The starting design is an antibody Fv directed at a zinc uptake regulation protein from Chloroflexota.

Starting design: VH: QITLKESGPTLVKPTQTLTLTCTFSGFSLSIPGVRISWIRQPPGKALEWLASISSSDKKSYNPSLKSRLTVTKDTSKNQVVLTMTNMDPVDTATYYCAREIDDSFRYWGQGTLVTVSS VL: DIQMTQSPSSLSTSVGDRVTITCRASQDLEGYLAWYQQKPGKAPKLLIYDADFLLSGVASRFSGSGSGTDFTFTISSLQPEDVATYFCQQGFDDPYTFGQGTKLEIK

Target: MSGWKELLTQAGYRVTEPRCAVMQLLLDSGMPLSPQALFESSRTQRQNLGLVTIYRTLELFEVLGLVCRVHLKDGCHGYLPVSPGHHHFVICEHCGGAVEFPGGDDLRMLIADIEAQTGYRVAEHLLQLIGLCPVCQAQRELA

Here is the predicted structure of the unmutated complex.
Amino acid sequence: MSGWKELLTQAGYRVTEPRCAVMQLLLDSGMPLSPQALFESSRTQRQNLGLVTIYRTLELFEVLGLVCRVHLKDGCHGYLPVSPGHHHFVICEHCGGAVEFPGGDDLRMLIADIEAQTGYRVAEHLLQLIGLCPVCQAQRELA
Amino acid sequence: QITLKESGPTLVKPTQTLTLTCTFSGFSLSIPGVRISWIRQPPGKALEWLASISSSDKKSYNPSLKSRLTVTKDTSKNQVVLTMTNMDPVDTATYYCAREIDDSFRYWGQGTLVTVSS
Amino acid sequence: DIQMTQSPSSLSTSVGDRVTITCRASQDLEGYLAWYQQKPGKAPKLLIYDADFLLSGVASRFSGSGSGTDFTFTISSLQPEDVATYFCQQGFDDPYTFGQGTKLEIK
Repeated sequence: MSGWKELLTQAGYRVTEPRCAVMQLLLDSGMPLSPQALFESSRTQRQNLGLVTIYRTLELFEVLGLVCRVHLKDGCHGYLPVSPGHHHFVICEHCGGAVEFPGGDDLRMLIADIEAQTGYRVAEHLLQLIGLCPVCQAQRELA
Repeated sequence: QITLKESGPTLVKPTQTLTLTCTFSGFSLSIPGVRISWIRQPPGKALEWLASISSSDKKSYNPSLKSRLTVTKDTSKNQVVLTMTNMDPVDTATYYCAREIDDSFRYWGQGTLVTVSS
Repeated sequence: DIQMTQSPSSLSTSVGDRVTITCRASQDLEGYLAWYQQKPGKAPKLLIYDADFLLSGVASRFSGSGSGTDFTFTISSLQPEDVATYFCQQGFDDPYTFGQGTKLEIK
């Protein structure tokens, strides 16, 4: 996920060390992280972020479209970094790993059909698929 | 060229409701992450934060005044409106609107003095 | 509410002197502290935020430092145009609160 620093700067915000640390923790994870998981991870990696700083950083990133909030299995929320214009993920049901994929044009017709059927005007969408990643598939086959 | 300007009455009687409008230019509330705040300063005293509103319509109020305050916005007019009920002479102050960035107030209006007197 | 205590409440000193103003918070701010300058009849002007980050266009003689609950604002060499009242502000928790101010004068 490149270019997030430019997007932050273009919106009038500084690229600070705490903001870099939160984004790096998210990028290194490969899976959605909750604010509490980010807090715990920051301490393990000696970044020592404050919890309020983490929440505000995630809120800013979400407002600017740099991260996407997703639902975790336990009903809590996690955050994933996103590419501009991409809000589509597949999440491994076993390990929690997540992969972003393109697909905006493919969804245009589906959204139009849903608008026609429901009468709603669709303002935004999130596509979260659930499956089994190649690593977990391989482990299951060996069992 | 970012500017903010407060407008509204300068004299209010006790118990009346104050309505102040902040009109701004050089930016829009359609931009994600924009926050506008209202802050007042009684003569010779410290600044007191009153309320904030964001481009996503998220609102925050000073808890000591929350029952008396309402903040709203009109994105098409580049305006934010503060309403404060049941005014009292202790509410006499200069009222400012300001753009909040990174939990601080980077751009301020010139302020408008509101006097509450019978 | 987070209490912000400034010291001193007023200060009179000479052009060229080093000026130090302190601000103490009633709890850890995680560095969410700002410093403002206010001249009579004018709105406050932001000088420093995030405790130590000087806003673009603000003179380099101004600086901020500190962490946790204790913060310091410094003017390295006082100039005549620096006569004003200076305020700290915490941005850590609602309601955002301000110090009572330090009135700076020249002898």

Antibody residues carry H: (heavy) or L: (light) and are numbered sequentially along each chain; unprefixed residues belong to the target. All structures and binding effects here are computed, not measured.

The light chain lies against Val52, Thr53 and Arg56, while L:Tyr49, L:Asp50 and L:Phe53 gather around Arg14. The heavy chain meets Tyr13 and forms salt bridges with Arg19, Arg56 and Glu59. Each mutant is made from the incumbent, the best design so far, and compared with it.

## Mutant 1

H:Lys58 pairs with Glu59, while L:Tyr32 hydrogen-bonds to Thr53 and lies against Arg56. Is H:K58Y/L:Y32D an upgrade for binding?

Result: No, it is a large predicted downgrade, with no reliable pose. Losing both a salt bridge and an aromatic contact may be responsible. The starting design stays.

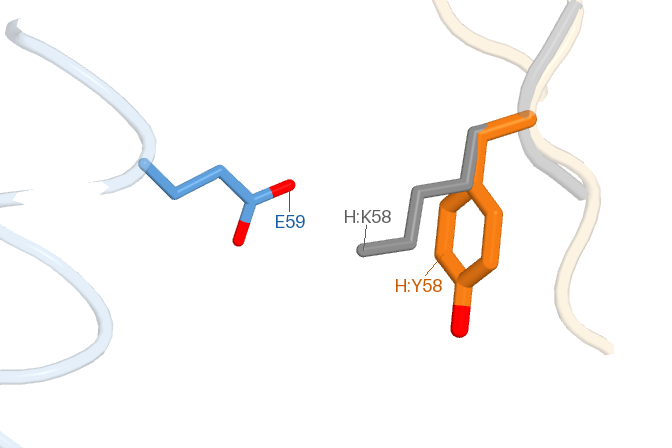
H:K58Y near Glu59, overlaid on the earlier pose, with the old side chain gray, the new orange and the target blue. Each close-up shows one of several predicted models, with close polar atoms joined by dashes; the description keeps to bonds found in a majority of the models.

## Mutant 2

H:Ser54 has no lasting contact, and the L:Gly91 backbone hydrogen-bonds to Arg56. Would one anticipate weaker binding from H:S54R/L:G91S?

Result: No, better binding is predicted, and this becomes the incumbent. L:Ser91 keeps the backbone bond, and H:Arg54 grazes Glu59. Charge attraction may help, though the contacts explain little.

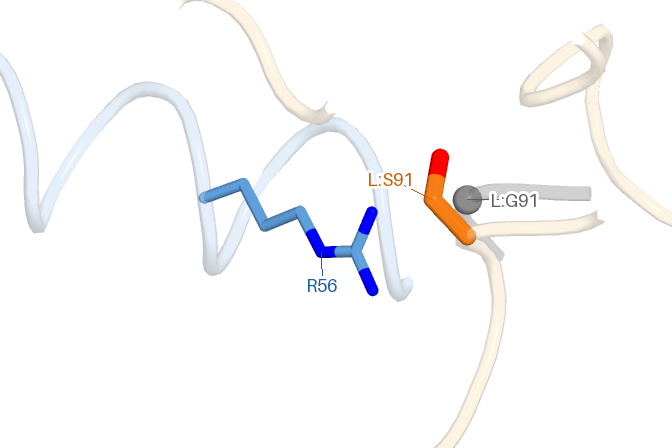
L:G91S beside Arg56.

## Mutant 3

H:Asp102 meets Tyr13 and Arg19, L:Glu30 hydrogen-bonds to Val52 and Thr53, and L:Asp50 and L:Phe53 hold Arg14. Can I order H:D102G/L:E30D/L:D50A/L:F53H without worrying about losing binding?

Result: No, predicted binding drops sharply, and the incumbent stays. No dependable pose emerges. Two salt-bridging acids are gone, and the shorter L:Asp30 may not reach its partners.

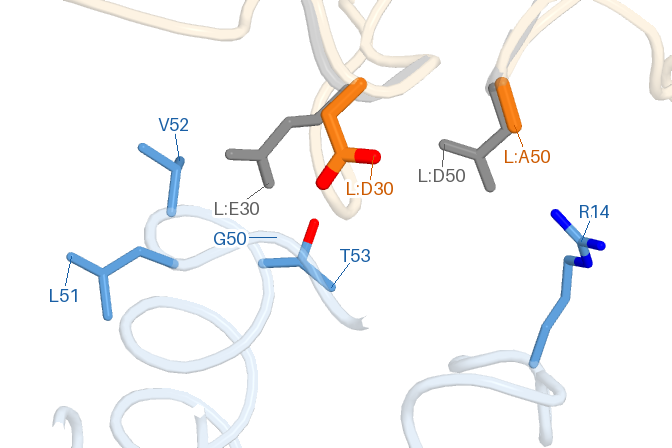
L:E30D/L:D50A on the earlier pose, with Arg14 and Gly50 through Thr53.

## Mutant 4

H:Pro32 and H:Gly33 brush Val63, H:Asp103 pairs with Arg56, and L:Tyr32 contacts Thr53 and Arg56. Is H:P32Y/H:G33A/H:D103E/L:Y32E expected to enhance or reduce affinity?

Result: It is expected to reduce it greatly and is set aside. The antibody cannot be placed with confidence. Trading the L:Tyr32 ring for an acid is one suspect among four.

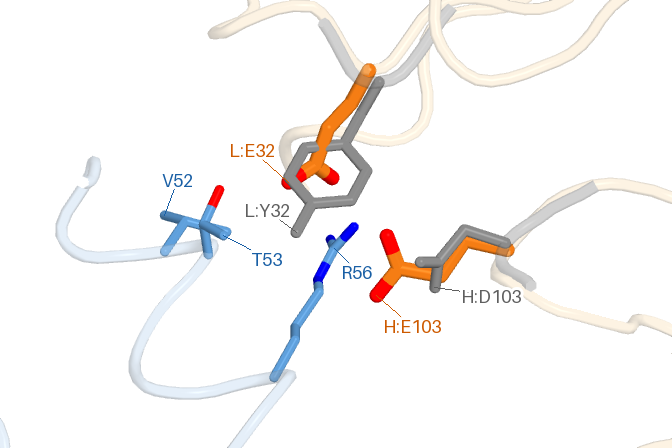
L:Y32E/H:D103E on the earlier pose, with Val52, Thr53 and Arg56.

## Mutant 5

H:Pro32 skims Val63, L:Tyr32 contacts Thr53 and Arg56, L:Phe53 rests on Arg14, and the L:Ser91 backbone bonds to Arg56. True or false: H:P32Y/L:Y32T/L:F53D/L:S91W binds less tightly than the incumbent.

Result: True, far less tightly in the prediction, so it is dropped. The pose is uncertain, but two contacting rings are lost and the new bulky residues may crowd their loops.

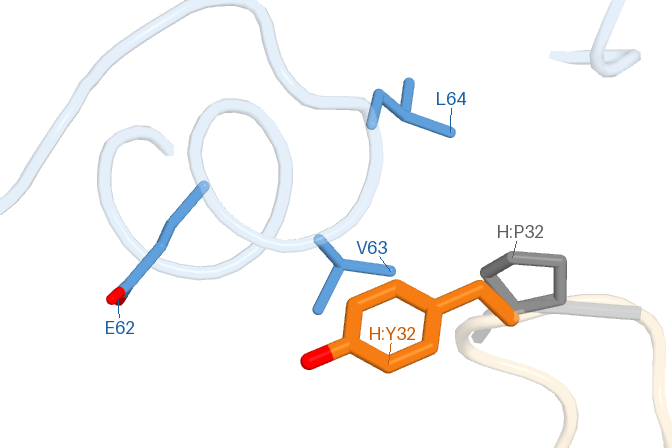
H:P32Y on the earlier pose, with Glu62, Val63 and Leu64.

## Mutant 6

H:Gly33 only brushes Tyr13 and Val63, and L:Gly31 has no regular partner. Is H:G33L/L:G31Y an upgrade over the incumbent?

Result: Yes, it is a predicted upgrade, and both mutations carry forward. H:Leu33 nestles against Glu59, Leu60 and Val63, and L:Tyr31 covers Pro18 and Thr53. H:Pro32 gains packing with Val63 and L:Tyr32 with Val52, while H:Asp102 leaves Tyr13. The new side chains probably bury nonpolar surface that glycine leaves open.

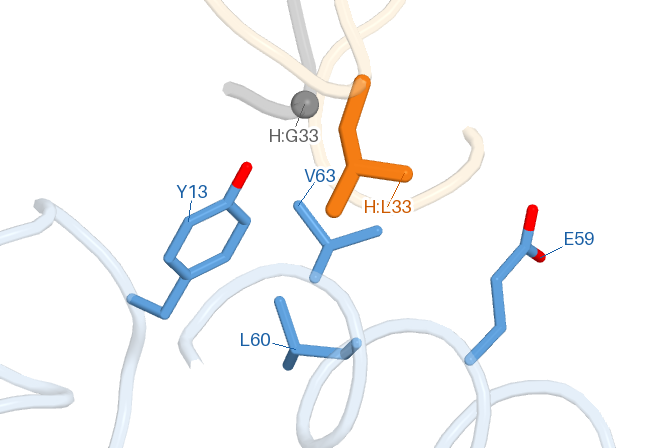
H:G33L with Tyr13, Glu59, Leu60 and Val63.

## Mutant 7

L:Glu30 hydrogen-bonds to the backbone from Leu51 to Thr53, L:Tyr32 and L:Phe92 contact Val52 and Arg56, and L:Phe53 touches Arg14. Would one anticipate L:E30K/L:Y32S/L:F53Y/L:F92E to bind less well?

Result: Yes, much weaker binding is predicted, without a trustworthy pose, and the incumbent stands. Lysine cannot accept the glutamate's hydrogen bonds, and removing two rings likely compounds the loss.

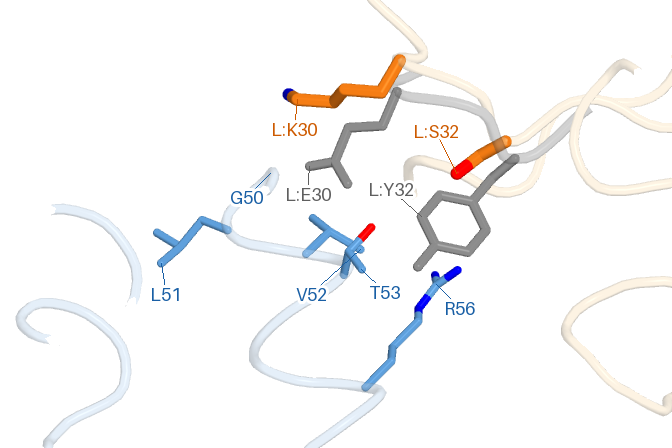
L:E30K/L:Y32S on the earlier pose, with Gly50 through Thr53 and Arg56.

## Mutant 8

H:Ile36 and H:Ile101 lack stable target contacts, H:Asp103 pairs with Arg56, and L:Phe53 lies on Arg14. Can I order H:I36V/H:I101Q/H:D103T/L:F53Y without risking binding?

Result: Yes, binding is predicted to improve, and this becomes the incumbent. H:Gln101 hydrogen-bonds to the Gly12 backbone, H:Asp102 regains Tyr13, and L:Tyr53 keeps Arg14. H:Val36 stays off the target, and H:Thr103 merely grazes Arg56. The gains around Gly12 may outweigh the lost salt bridge.

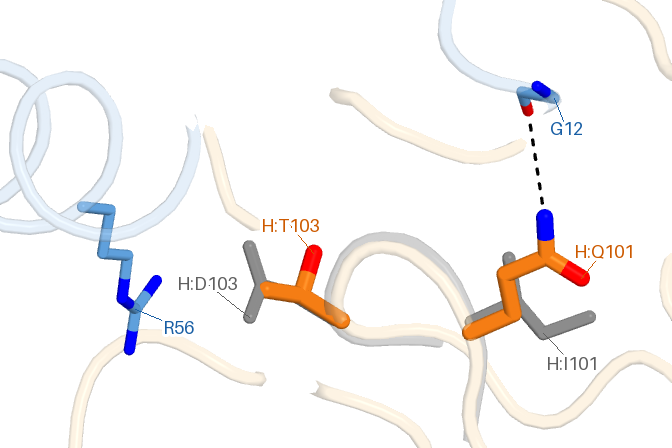
H:D103T/H:I101Q with Gly12 and Arg56.

## Mutant 9

H:Ser104 has no persistent contact, and L:Tyr31 covers Pro18 and Thr53. Is H:S104A/L:Y31F expected to be affinity-enhancing or affinity-reducing?

Result: It is expected to be neither, so the incumbent stays. L:Phe31 covers the same residues, suggesting that the ring matters more than its hydroxyl.

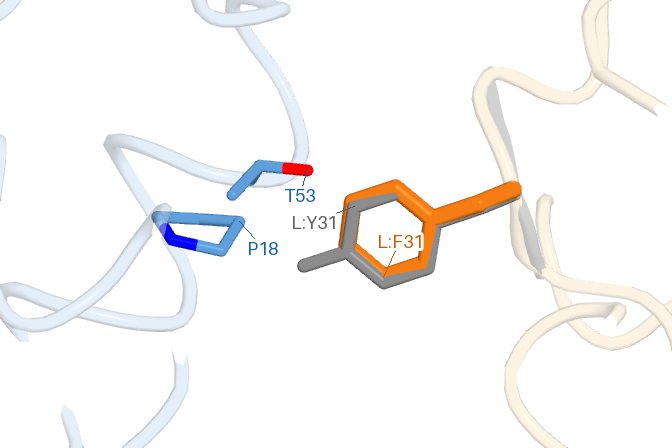
L:Y31F with Pro18 and Thr53.

## Mutant 10

L:Asp50 forms a salt bridge with Arg14, and L:Tyr53 lies against the same arginine. True or false: L:D50T/L:Y53K weakens binding.

Result: True, predicted binding is far weaker, and the mutant is rejected. Neither new residue holds a contact. Removing an acid and adding a positive charge probably makes this patch inhospitable to Arg14.

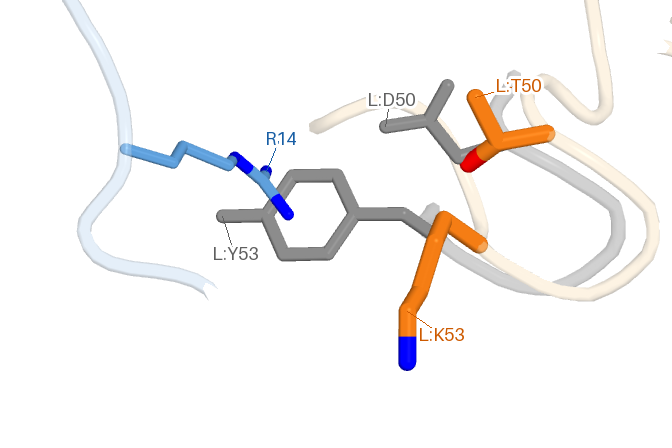
L:D50T/L:Y53K around Arg14.

## Mutant 11

In the incumbent, H:Arg54 now forms a salt bridge with Glu59, and L:Glu30 grips Gly50 through Thr53. Is H:R54H/L:E30V an upgrade?

Result: No, it is a steep predicted downgrade with no settled pose, and is not kept. Valine's side chain cannot hydrogen-bond and histidine is mostly neutral, so both polar anchors are probably lost.

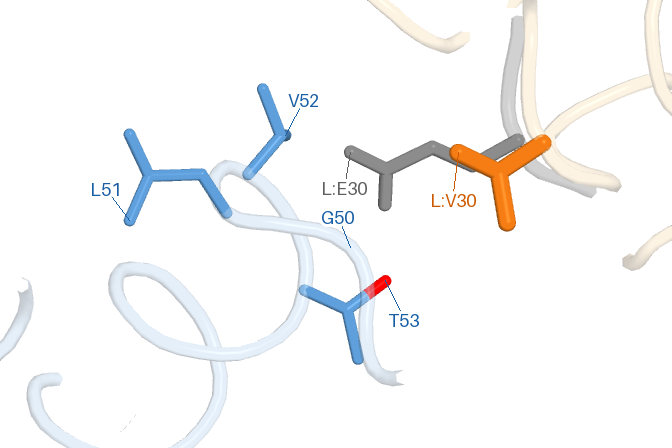
L:E30V on the earlier pose, with Gly50 through Thr53.

## Mutant 12

H:Leu33 contacts Glu59, Leu60 and Val63, H:Arg54 pairs with Glu59, H:Ser60 has no regular partner, and L:Tyr31 covers Pro18 and Thr53. Would one anticipate weaker binding from H:L33G/H:R54K/H:S60Y/L:Y31M?

Result: Yes, weaker binding is predicted, and the incumbent remains. H:Lys54 keeps the salt bridge, but H:Tyr60 and L:Met31 find no lasting partner. The H:Gly33 and H:Pro32 backbones bond to Tyr13, and H:Pro32 reaches Leu64, apparently too little to replace the leucine and tyrosine packing.

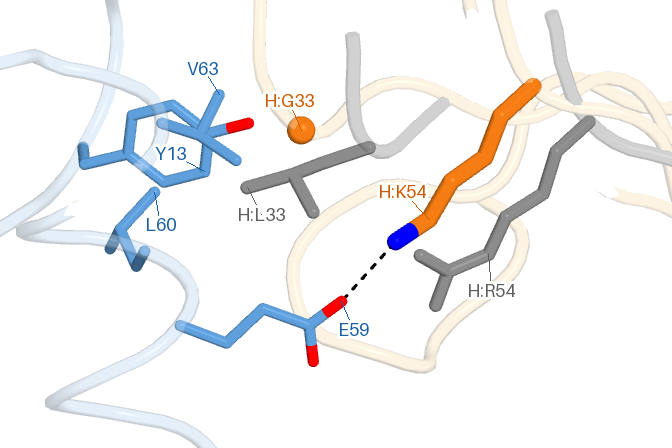
H:L33G/H:R54K with Tyr13, Glu59, Leu60 and Val63.

## Mutant 13

L:Tyr32 hydrogen-bonds to Thr53 and lies against Arg56, while the framework residue L:Tyr49 touches Arg14. Can I order L:Y32Q/L:Y49W without worrying about binding?

Result: No, binding is predicted to fall steeply, so neither mutation is kept. The pose is unresolved. Glutamine may lack the flat surface that suits Arg56, and tryptophan may crowd Arg14.

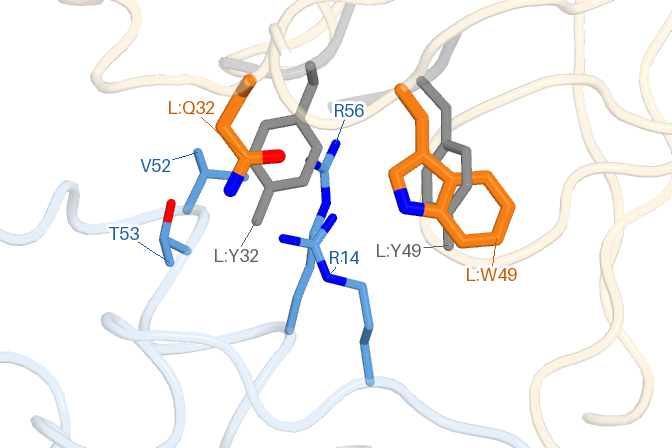
L:Y32Q/L:Y49W on the earlier pose, with Arg14, Val52, Thr53 and Arg56.

## Mutant 14

L:Tyr31 covers Pro18 and Thr53, L:Tyr32 contacts Thr53 and Arg56, L:Tyr49 meets Arg14, and L:Asp93 skims Arg56. Is L:Y31L/L:Y32V/L:Y49N/L:D93M expected to raise or lower affinity?

Result: It is expected to lower it greatly and is discarded. L:Leu31 disengages, L:Val32 and L:Met93 only brush Arg56, and L:Asn49 hardly reaches Arg14. Losing three rings likely outweighs a new backbone bond from H:Pro32 to Tyr13.

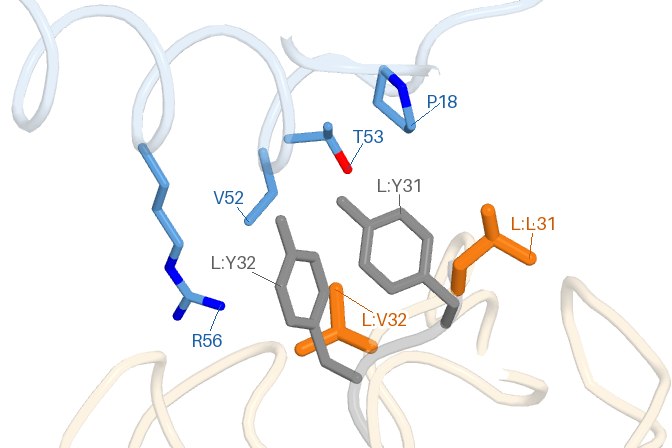
L:Y31L/L:Y32V with Pro18, Val52, Thr53 and Arg56.

## Mutant 15

L:Tyr32 engages Thr53 and Arg56, and L:Asp50 pairs with Arg14. True or false: L:Y32W/L:D50S binds less tightly than the incumbent.

Result: True, it is modelled to bind less tightly, and the incumbent holds. L:Trp32 preserves the packing and hydrogen bond. L:Ser50 and L:Tyr49 let go of Arg14, while L:Tyr53 picks up Thr16 and the Glu17 backbone. The losses at Arg14 seem the likelier cause.

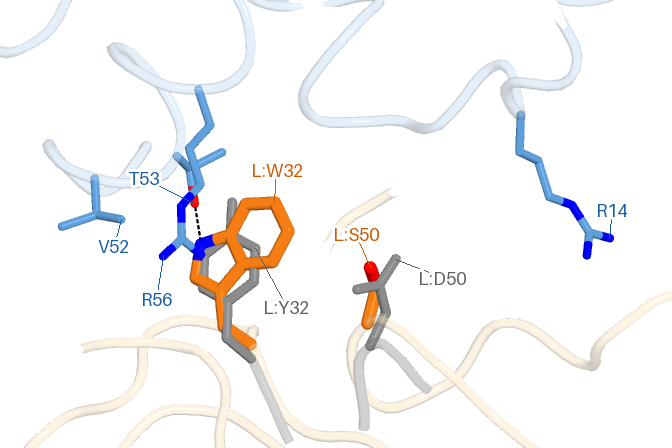
L:Y32W/L:D50S with Arg14, Val52, Thr53 and Arg56.

## Mutant 16

L:Glu30 and L:Tyr32 both hydrogen-bond to Thr53, and the glutamate also holds the nearby target backbone. Is L:E30M/L:Y32F an upgrade?

Result: No, it is a large predicted downgrade with no credible pose, and is dropped. Both side chains keep roughly their size but lose their oxygens, suggesting that shape alone is insufficient here.

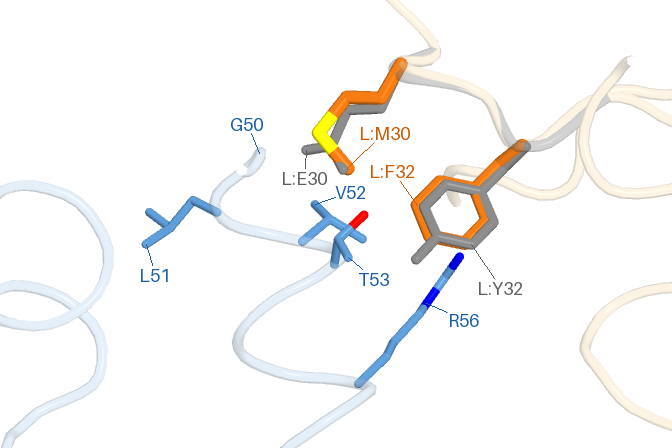
L:E30M/L:Y32F on the earlier pose, with Gly50 through Thr53 and Arg56.

## Mutant 17

L:Tyr32 lies against Thr53 and Arg56, while L:Phe92 touches Val52 and bonds to Arg56 through its backbone. Would one anticipate L:Y32H/L:F92Y to bind less well?

Result: Yes, weaker binding is predicted, and the incumbent stays. L:Tyr92 keeps the old contacts. L:His32 hydrogen-bonds to Thr53 and Arg56 but loses the packing, and L:Glu30 loses its bond to Leu51. The smaller ring may fill this site less well.

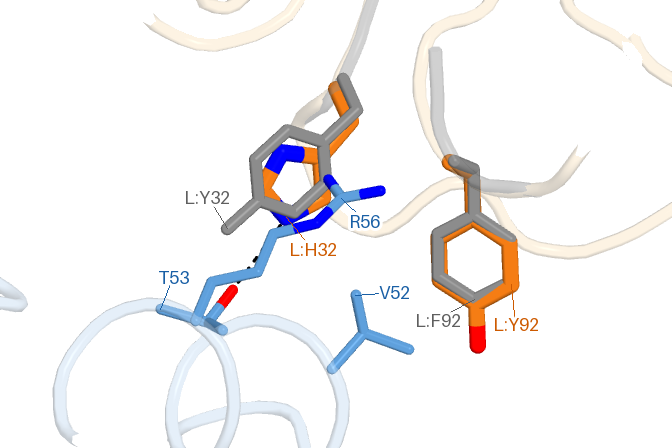
L:Y32H/L:F92Y with Val52, Thr53 and Arg56.

## The final design

Mutant 8 is the overall best, carrying H:G33L/H:I36V/H:S54R/H:I101Q/H:D103T and L:G31Y/L:F53Y/L:G91S. It is predicted to bind far better than the start, with moderate confidence in the modelled interface.

Final design: VH: QITLKESGPTLVKPTQTLTLTCTFSGFSLSIPLVRVSWIRQPPGKALEWLASIRSSDKKSYNPSLKSRLTVTKDTSKNQVVLTMTNMDPVDTATYYCAREQDTSFRYWGQGTLVTVSS VL: DIQMTQSPSSLSTSVGDRVTITCRASQDLEYYLAWYQQKPGKAPKLLIYDADYLLSGVASRFSGSGSGTDFTFTISSLQPEDVATYFCQQSFDDPYTFGQGTKLEIK

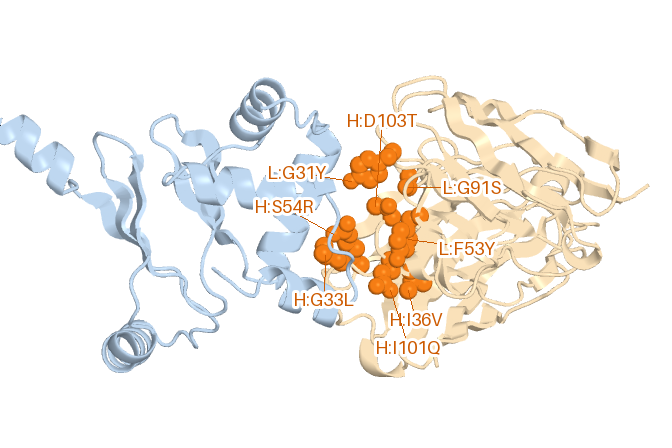
The final complex, with the target pale blue, the antibody pale orange and side chains that differ from the start as orange spheres.

## What this target wants

The predictions favor acids and aromatic rings on the light chain. L:Glu30 supplies hydrogen-bond acceptors for the backbone at Leu51 through Thr53, where a helix begins. L:Tyr32 offers both a hydrogen bond to Thr53 and a broad face for Arg56, and tyrosine or phenylalanine at L:31 covers Pro18. Arg14 is best met by L:Asp50, flanked by rings at L:49 and L:53.

On the heavy chain, they favor hydrophobic H:Leu33 against Leu60 and Val63, a positive charge at H:54 for Glu59, polar H:Gln101 for the Gly12 backbone, and acidic H:Asp102 for Arg19. The H:Asp103 salt bridge appears dispensable.

They disfavor stripping out the contacting rings or putting positive charge beside Arg14. Every mutant that replaces L:Glu30, L:Tyr32 or L:Asp50 is predicted to bind worse, although mutations always come in groups here, so each position's share remains an inference.